# Shaping a minibinder against a plant superoxide dismutase

The starting design was a helical minibinder of 87 residues, modelled with its third and fourth helices lying across strands and loops of a superoxide dismutase from a flowering plant. All structures and binding outcomes here are predictions, with no experimental measurements behind them.

Target sequence: MKAANGNPKGVALIIGDNNVRGSLQFLQHPNGTTHVTGRITGLSPGFHGFHIHAFGDTTNGCNSTGPHFNPLKKDHGAPSDDERHAGDLGNIVAGPDGVAEISIRDTQIPLTGVHSIIGRAVVVHADPDDLGKGGHELSKSTGNAGARIACETYTDTNYKSIPNGHTRSVSTERSYTENKNKNKTEQSYS

Starting binder: ESESEELEEVIEILIELLEEAGDDVEKILEILDKAEEVLEKMGKSSKPVRVLILMYKSTLKQIESEKQRKMLKEYFKWKLKKIKKSQ

The predicted pose of the binder on its target:
């Protein structure tokens, strides 16, 4: 039996440098699928890696969000792969106008339970996610997706519909540091 | 270099088939599957195209907007043309 008459919901407001902005809504359906919908603007045209990162800590902009959310300790992959991080949502695609419209359904990003993504971060990357297949030394870890150019800001919206007793502790001891110098675009969270 | 010319031919055929498929997602996926089979037989030089095909397939399966599907197809064709020219 589902816990509530309303399905669990989440909201993320995306802020990044170079006027990258957006909003996402997360709705978890009774069948275990989470539907992520929304819109992000200000992106360069083409594919951008799109992932849930482990820590909803934006105290150092997107750099403090840690690695991809990976509770089962697997290698990076495509959303359709068995071998993937839970946070591996693939790519979003921006058109010539810089707009990506998002409608992703995924079963590994629930809003309740021990693997809940509540309190974690949505991160948009500068470069395409090679889905673990590019043959690069980073393919099986980050998809070689490059810099974190925008991410979910911390917000106090809409989480009140999440069932009581599913508390996540965000026990972050230190910021995760990414090694990057591949696709340098000055990206600073302000 | 003869493998480069072969890759260019596969890219040209792929673009033509995608144009003929219009907005038929099942047809597009079938075309992409066959392209992957052909390209795997060509070896390492085809890897950039094979990865691009994988990105397209993965994203296409998750897009529900007709507008975004059309935009993705045009972007994919454009990238293929760039790869062909960079031979």
């Amino acid at each position: 039996m589902k816990a509530a008459n309303g399905n669990p919901k989440g909201v993320a407001l995306i802020i990044g440098d170079n006027n990258v902005r957006g909003s996402l809504q997360f709705l978890q359906h009774p069948n275990g699928t989470t539907h992520v919908t929304g819109r992000i603007t200000g992106l360069s045209p083409g594919f951008h890696g799109f992932h849930i990162h482990a820590f909803g800590d934006t105290t150092n902009g997107c750099n403090s969000t840690g690695p991809h959310f990976n509770p089962l300790k697997k290698d990076h992959g495509a959303p359709s792969d068995d071998e993937r991080h839970a946070g591996d949502l693939g790519n979003i695609v921006a058109g010539p106008d810089g707009v990506a419209e998002i409608s992703i359904r995924d079963t590994q990003i629930p809003l309740t339970g021990v693997h809940s993504i509540i309190g974690r971060a949505v991160v948009v990357h500068a470069d395409p996610d090679d889905l673990g297949k590019g043959g690069h030394e980073l393919s099986k870890s980050t998809g070689n997706a490059g810099a974190r150019i925008a991410c979910e800001t911390y917000t106090d919206t809409n989480y009140k519909s999440i069932p009581n007793g599913h508390t996540r502790s965000v026990s972050t001891e230190r910021s995760y540091t990414e090694n990057k110098n591949k696709n340098k675009t000055e990206q600073s969270y302000s | 270099e003869s493998e480069s010319e072969e890759l260019e031919e596969v890219i040209e055929i792929l673009i033509e088939l995608l144009e003929e498929a219009g907005d038929d997602v099942e047809k597009i996926l079938e075309i992409l599957d066959k392209a992957e089979e052909v390209l795997e037989k060509m070896g390492k030089s085809s890897k950039p195209v094979r990865v691009l095909i994988l990105m397209y397939k993965s994203t296409l399966k998750q897009i529900e907007s007709e507008k975004q599907r059309k935009m993705l197809k045009e972007y994919f064709k454009w990238k293929l043309k760039k790869i062909k020219k960079s031979q």

On helix 3, Val51, Leu54 and Met55 lay along the target loop from Pro128 to Lys133. Binder residues Met55, Thr59, Leu72 and Tyr75 surrounded target Phe47, which formed a hydrophobic patch with target Val93. Between the helices, binder Glu64 made a salt bridge with target Arg105.

## Variant 1

The first variant had lysine in place of Ser58 and asparagine in place of Gln68. Ser58, on helix 3, had grazed target Pro79 and Leu131, while Gln68, on helix 4, had rested against target Glu101. With both installed, the binder was predicted to be far inferior to the start, which remained the working design. No reliable pose emerged to explain the loss.

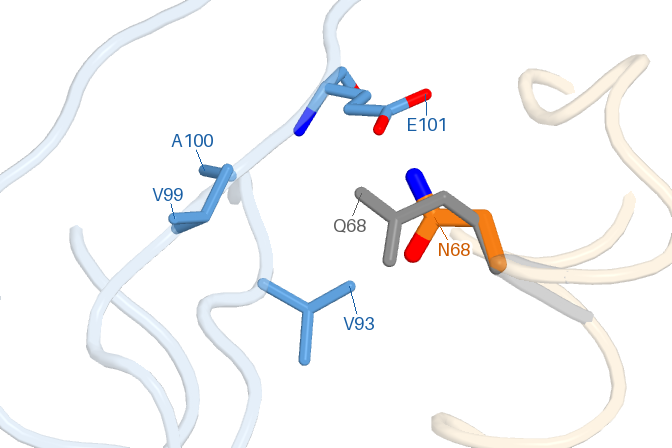
Asparagine in place of Gln68, overlaid on the earlier pose near target Val93 and Glu101, with the old side chain gray, the new one orange and target residues blue. Dashes in these pictures mark polar contacts in a single prediction; the text goes by what most predictions agree on, which may be fewer bonds.

## Variant 2

Next came tyrosine in place of Glu64 and valine in place of Leu72. Glu64 had bonded to target Ser103 and Arg105, and Leu72, on helix 4, had covered target Phe47 and Val93. In the prediction, this variant underperformed the working design. Tyr64 leaned on target Arg105 without either polar bond, and Val72 fell short of target Phe47, although binder Leu52 gained contact there. Either loss could have been responsible.

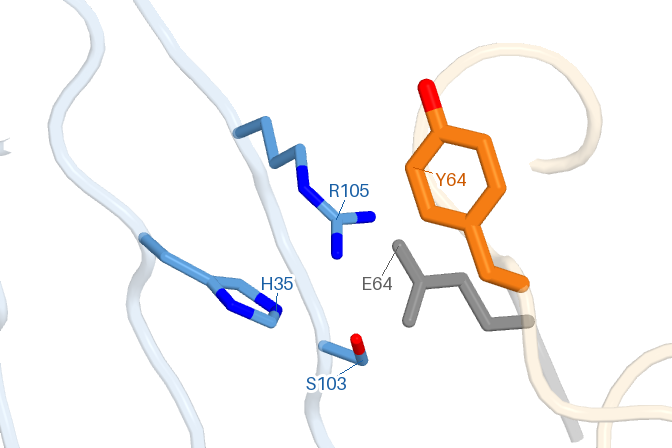
Tyrosine in place of Glu64, with target Ser103 and Arg105.

## Variant 3

A single mutation put alanine in place of Met71, which had stretched from helix 4 across target Val93, Ala94 and Gly95. Introducing it gave much looser predicted binding. Alanine only brushed target Gly95, and binder Gln62 lost contact with target Ile104. A methyl group was probably too short to cover this strand.

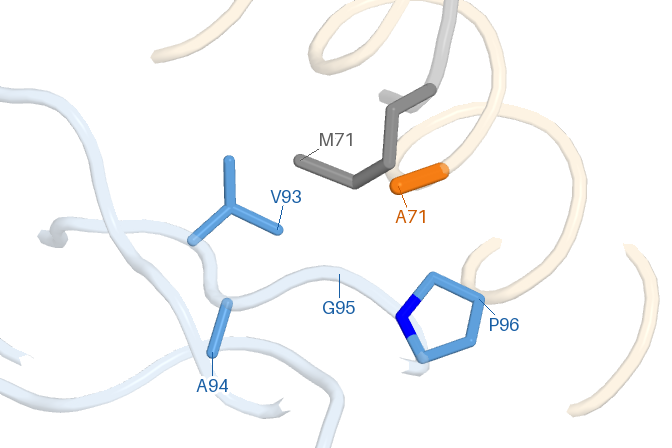
Alanine in place of Met71, with target Val93, Ala94 and Gly95.

## Variant 4

This variant carried leucine in place of Gln62, on helix 3, and tryptophan in place of Leu72. The glutamine had touched target Ile104, and the leucine target Phe47 and Val93. Computed binding was sharply down, and the binder found no dependable placement. The bulky indole may have crowded the hydrophobic patch, but neither mutation was tested alone.

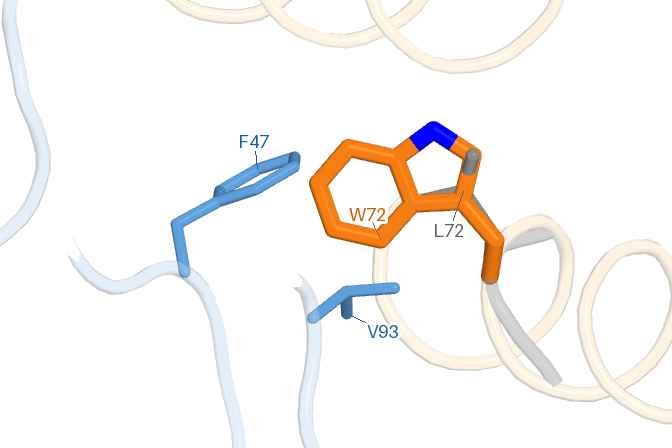
Tryptophan in place of Leu72, overlaid on the earlier pose beside target Phe47 and Val93.

## Variant 5

Helix 3 received tryptophan in place of Tyr56, which had only skimmed target Phe47. With the larger ring installed, the modelled binder proved far inferior. Tryptophan still only skimmed that residue. Binder Met55 gained target Leu131, but Met71 lost target Val93 and Ala94, suggesting that the extra bulk disturbed the seating of helix 4.

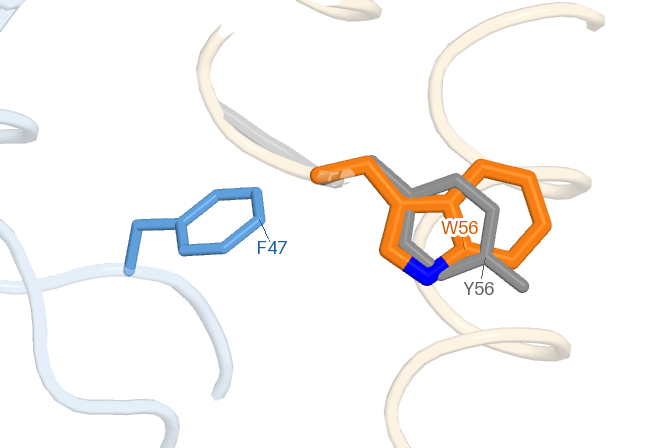
Tryptophan in place of Tyr56, with target Phe47.

## Variant 6

Two helix 3 mutations put glutamate in place of Lys47 and valine in place of Met55. Lys47 had brushed target Lys133, Gly134 and Gly135, while Met55 had spanned target Phe47, Pro128 and Asp130. The variant was predicted to underperform the working design badly. Glu47 stayed peripheral, and binder Leu52 gained target Phe47. Val55 met target Phe47 and Asn91 but left the loop, so lost reach may have mattered, as may the charge reversal at position 47.

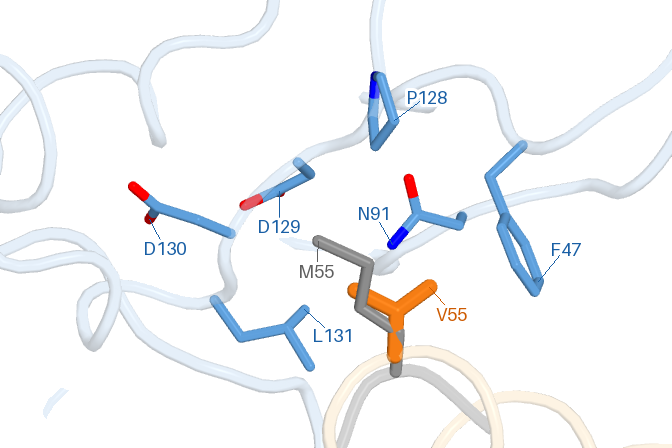
Valine in place of Met55, with target Phe47, Asn91, Pro128 and Asp130.

## Variant 7

Here alanine stood in place of Ser58 and glutamine in place of Met71. The serine had lightly touched target Pro79 and Leu131, and the methionine had covered target Val93 through Gly95. Together the mutations gave much looser computed binding. Ala58 grazed target Leu131, Gln71 grazed target Gly95 and Pro96, and binder Met55 traded target Asp130 for Leu131. As in variant 3, uncovering the strand was a likely cost.

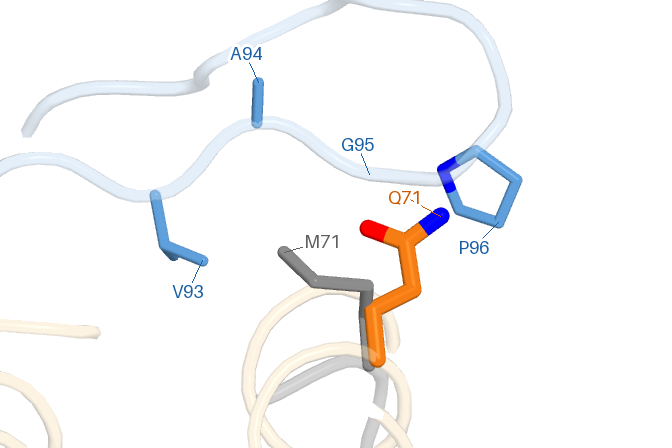
Glutamine in place of Met71, with target Val93 through Pro96.

## Variant 8

Arginine went in place of both Ser58 and Lys67. Ser58 had sat at the fringe of target Pro79 and Leu131, whereas Lys67, on helix 4, had no consistent partner. Predicted binding was steeply down, with no trustworthy pose. The resemblance to variant 1 suggested that a long, positive side chain suited position 58 poorly, though both variants carried a second mutation.

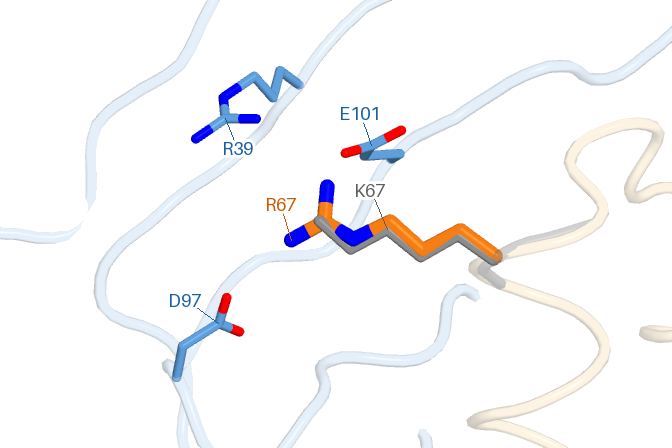
Arginine in place of Lys67, overlaid on the earlier pose near target Arg39, Asp97 and Glu101.

## Variant 9

The sole mutation was glutamate in place of Ser58, again beside target Pro79 and Leu131. With it installed, the binder was predicted to be superior and became the working design. Glu58 lay against target Ala78, Pro79 and Leu131 and hydrogen bonded to both the backbone and side chain of target Ser80. Binder Gln62 also gained a hydrogen bond to the backbone of target Arg105. Glutamate apparently combined the length to reach this loop with oxygens able to accept its hydrogen bonds.

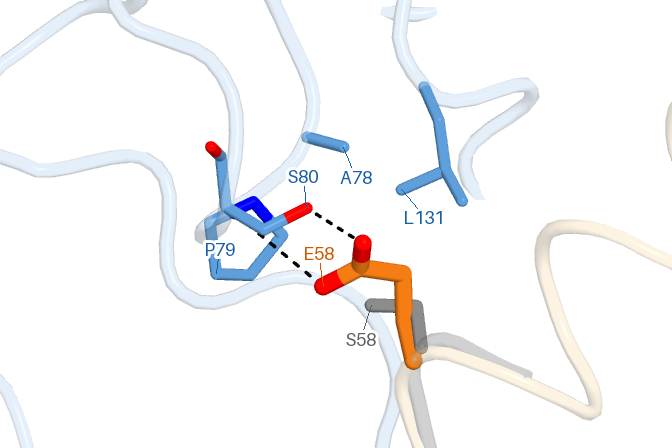
Glutamate in place of Ser58, with target Ala78, Pro79, Ser80 and Leu131.

## Variant 10

Keeping Glu58, this variant had methionine in place of Leu52, on helix 3, and alanine in place of Leu72. Both leucines had touched target Phe47, and Leu72 also target Val93. The modelled binder fell far behind the working design. Neither replacement held target Phe47, a plausible cause. Binder Glu58 also lost target Pro79 and Met71 lost target Val93, although Glu64 regained a hydrogen bond to target Ser103.

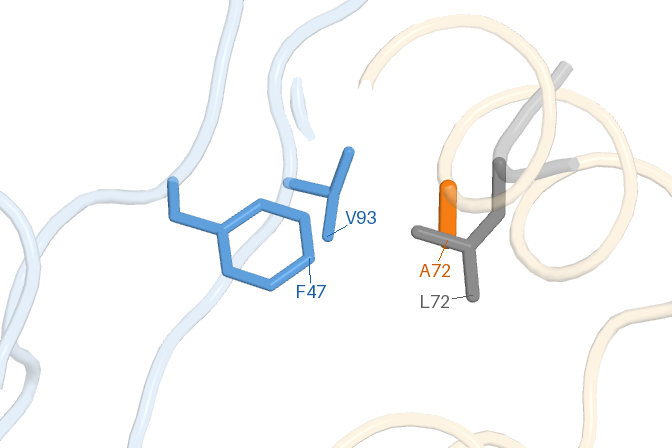
Alanine in place of Leu72, with target Phe47 and Val93.

## Variant 11

Arginine in place of Glu58 was paired with aspartate in place of Glu64. These glutamates had bonded to target Ser80 and Arg105, respectively. Introducing the pair loosened predicted binding greatly and left no reliable pose. Arginine could not offer glutamate's hydrogen bond acceptors, and the shorter aspartate may have strained the salt bridge.

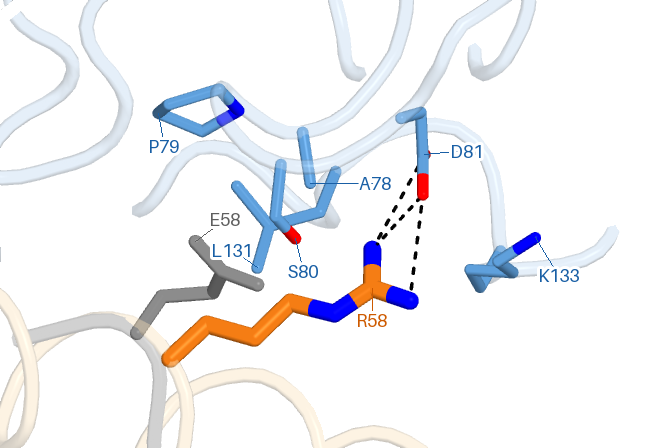
Arginine in place of Glu58, with target Pro79, Ser80, Asp81 and Leu131.

## Variant 12

The next mutations were phenylalanine in place of Glu58 and valine in place of Gln62. Glu58 had held the target loop at Ser80, while Gln62 had engaged target Ile104 and the Arg105 backbone. Computed binding was far down, and the pose was uncertain. Neither new side chain could form hydrogen bonds, which may explain the result.

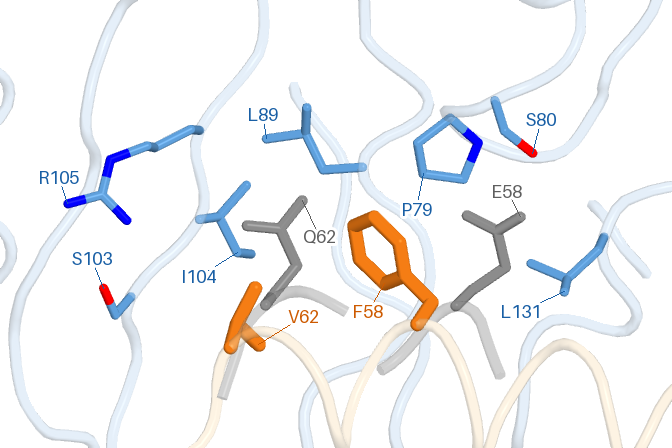
Phenylalanine in place of Glu58 and valine in place of Gln62, with target Ser80, Ile104 and Arg105.

## Variant 13

This variant had arginine in place of Lys47 and glutamine in place of Met55. In the working design, Lys47 had touched target Gly134, and Met55 target Phe47, Pro128 and Asp130. With both installed, the modelled binder proved superior, and both were carried forward. Arg47 extended across target Gly134 and Gly135. Gln55 met target Phe47 and Leu131 and hydrogen bonded to the backbone of target Asp129. Unlike valine, glutamine seemed long enough to bridge patch and loop, though either mutation could have supplied the gain.

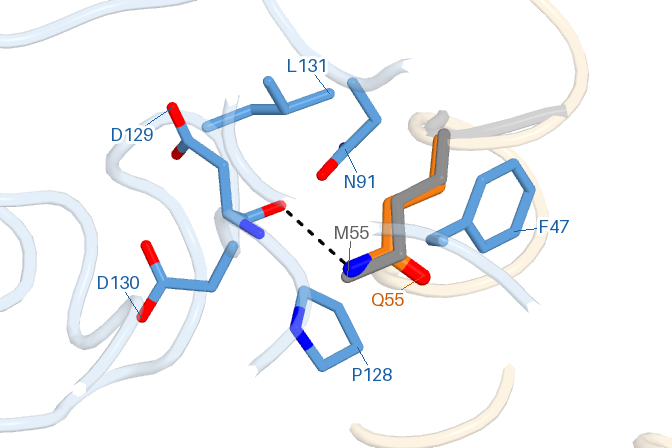
Glutamine in place of Met55, with target Phe47, Asp129 and Leu131.

## Variant 14

Lysine in place of Val38 came with valine in place of Tyr75. Val38, on helix 2, had no lasting target contact, while Tyr75, on helix 4, had rested on target Gly46 and Phe47. The variant outperformed the working design in the prediction and replaced it. Lys38 stayed off the interface, and Val75 met target Gly46 and Val93. Binder Leu52 gained target Phe47, and Lys61 hydrogen bonded to target Ser80. The smaller valine may have let the helices settle, but its effect was not isolated.

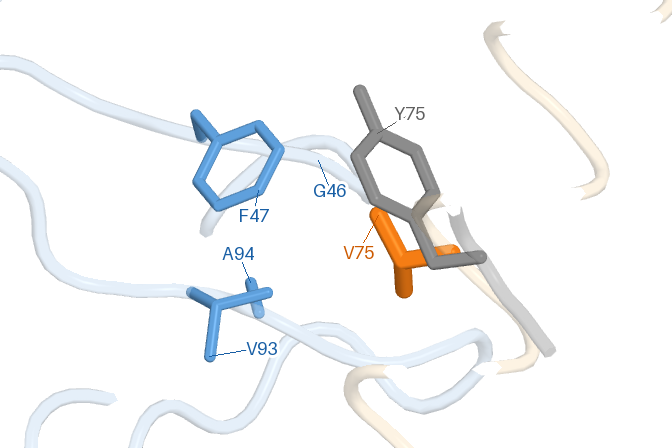
Valine in place of Tyr75, with target Gly46, Phe47 and Val93.

## Variant 15

Arginine in place of Lys67 was now tried alone, at a position still lacking a regular target partner. Introducing it left predicted binding about steady, and it was not kept. Arg67 formed a salt bridge with target Glu101, perhaps too exposed to water to add much. This pointed to Arg58 as the likelier problem in variant 8, although the surrounding design had since changed.

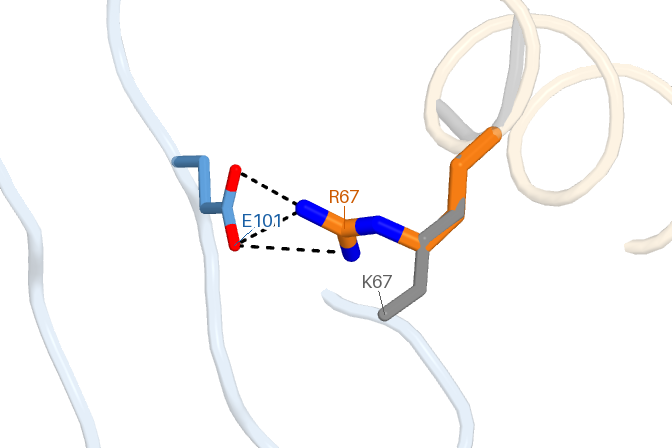
Arginine in place of Lys67, with target Glu101.

## The resulting design and its lessons

Variant 14 was the best design and was predicted to bind far better than the start. It carried the new residues Lys38, Arg47, Gln55, Glu58 and Val75.

Final binder: ESESEELEEVIEILIELLEEAGDDVEKILEILDKAEEKLEKMGKSSRPVRVLILQYKETLKQIESEKQRKMLKEVFKWKLKKIKKSQ

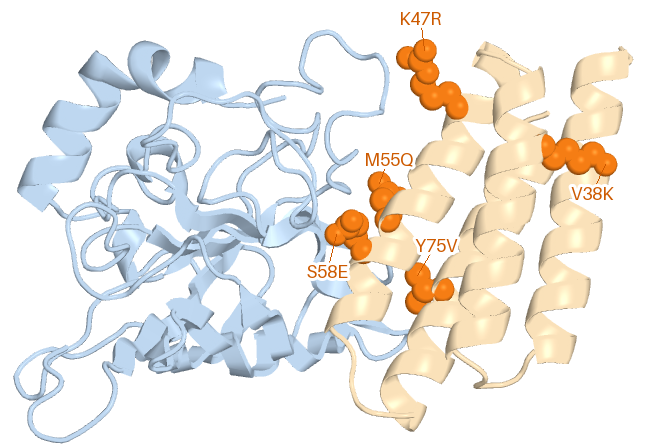
The whole final complex, with the target pale blue, the binder pale orange and side chains that differ from the start as orange spheres.

The predictions favored fitted, largely nonpolar cover over target Phe47 and Val93, supplied by binder Leu52, Thr59, Met71, Leu72 and Val75. Position 71 appeared to need a long hydrophobic side chain, position 72 did best with leucine, and position 75 did not require a ring.

Around that patch, the predictions favored polar side chains that reached the target backbone: binder Glu58 at target Ser80, Gln55 at target Asp129 and Gln62 at target Arg105. Glu58 had the clearest support, having been tested alone. Binder Arg47, Val51 and Leu54 lined the target loop from Asp130 to Gly135, and Glu64 supplied a negative partner for target Arg105.

The predictions argued against alanine at binder position 71 and tryptophan at 56. Less certainly, because the mutations came in pairs, they disfavored positive or aromatic residues at 58, nonpolar residues at 62, valine at 55, glutamine at 71, replacing Glu64, and either shrinking or enlarging Leu72.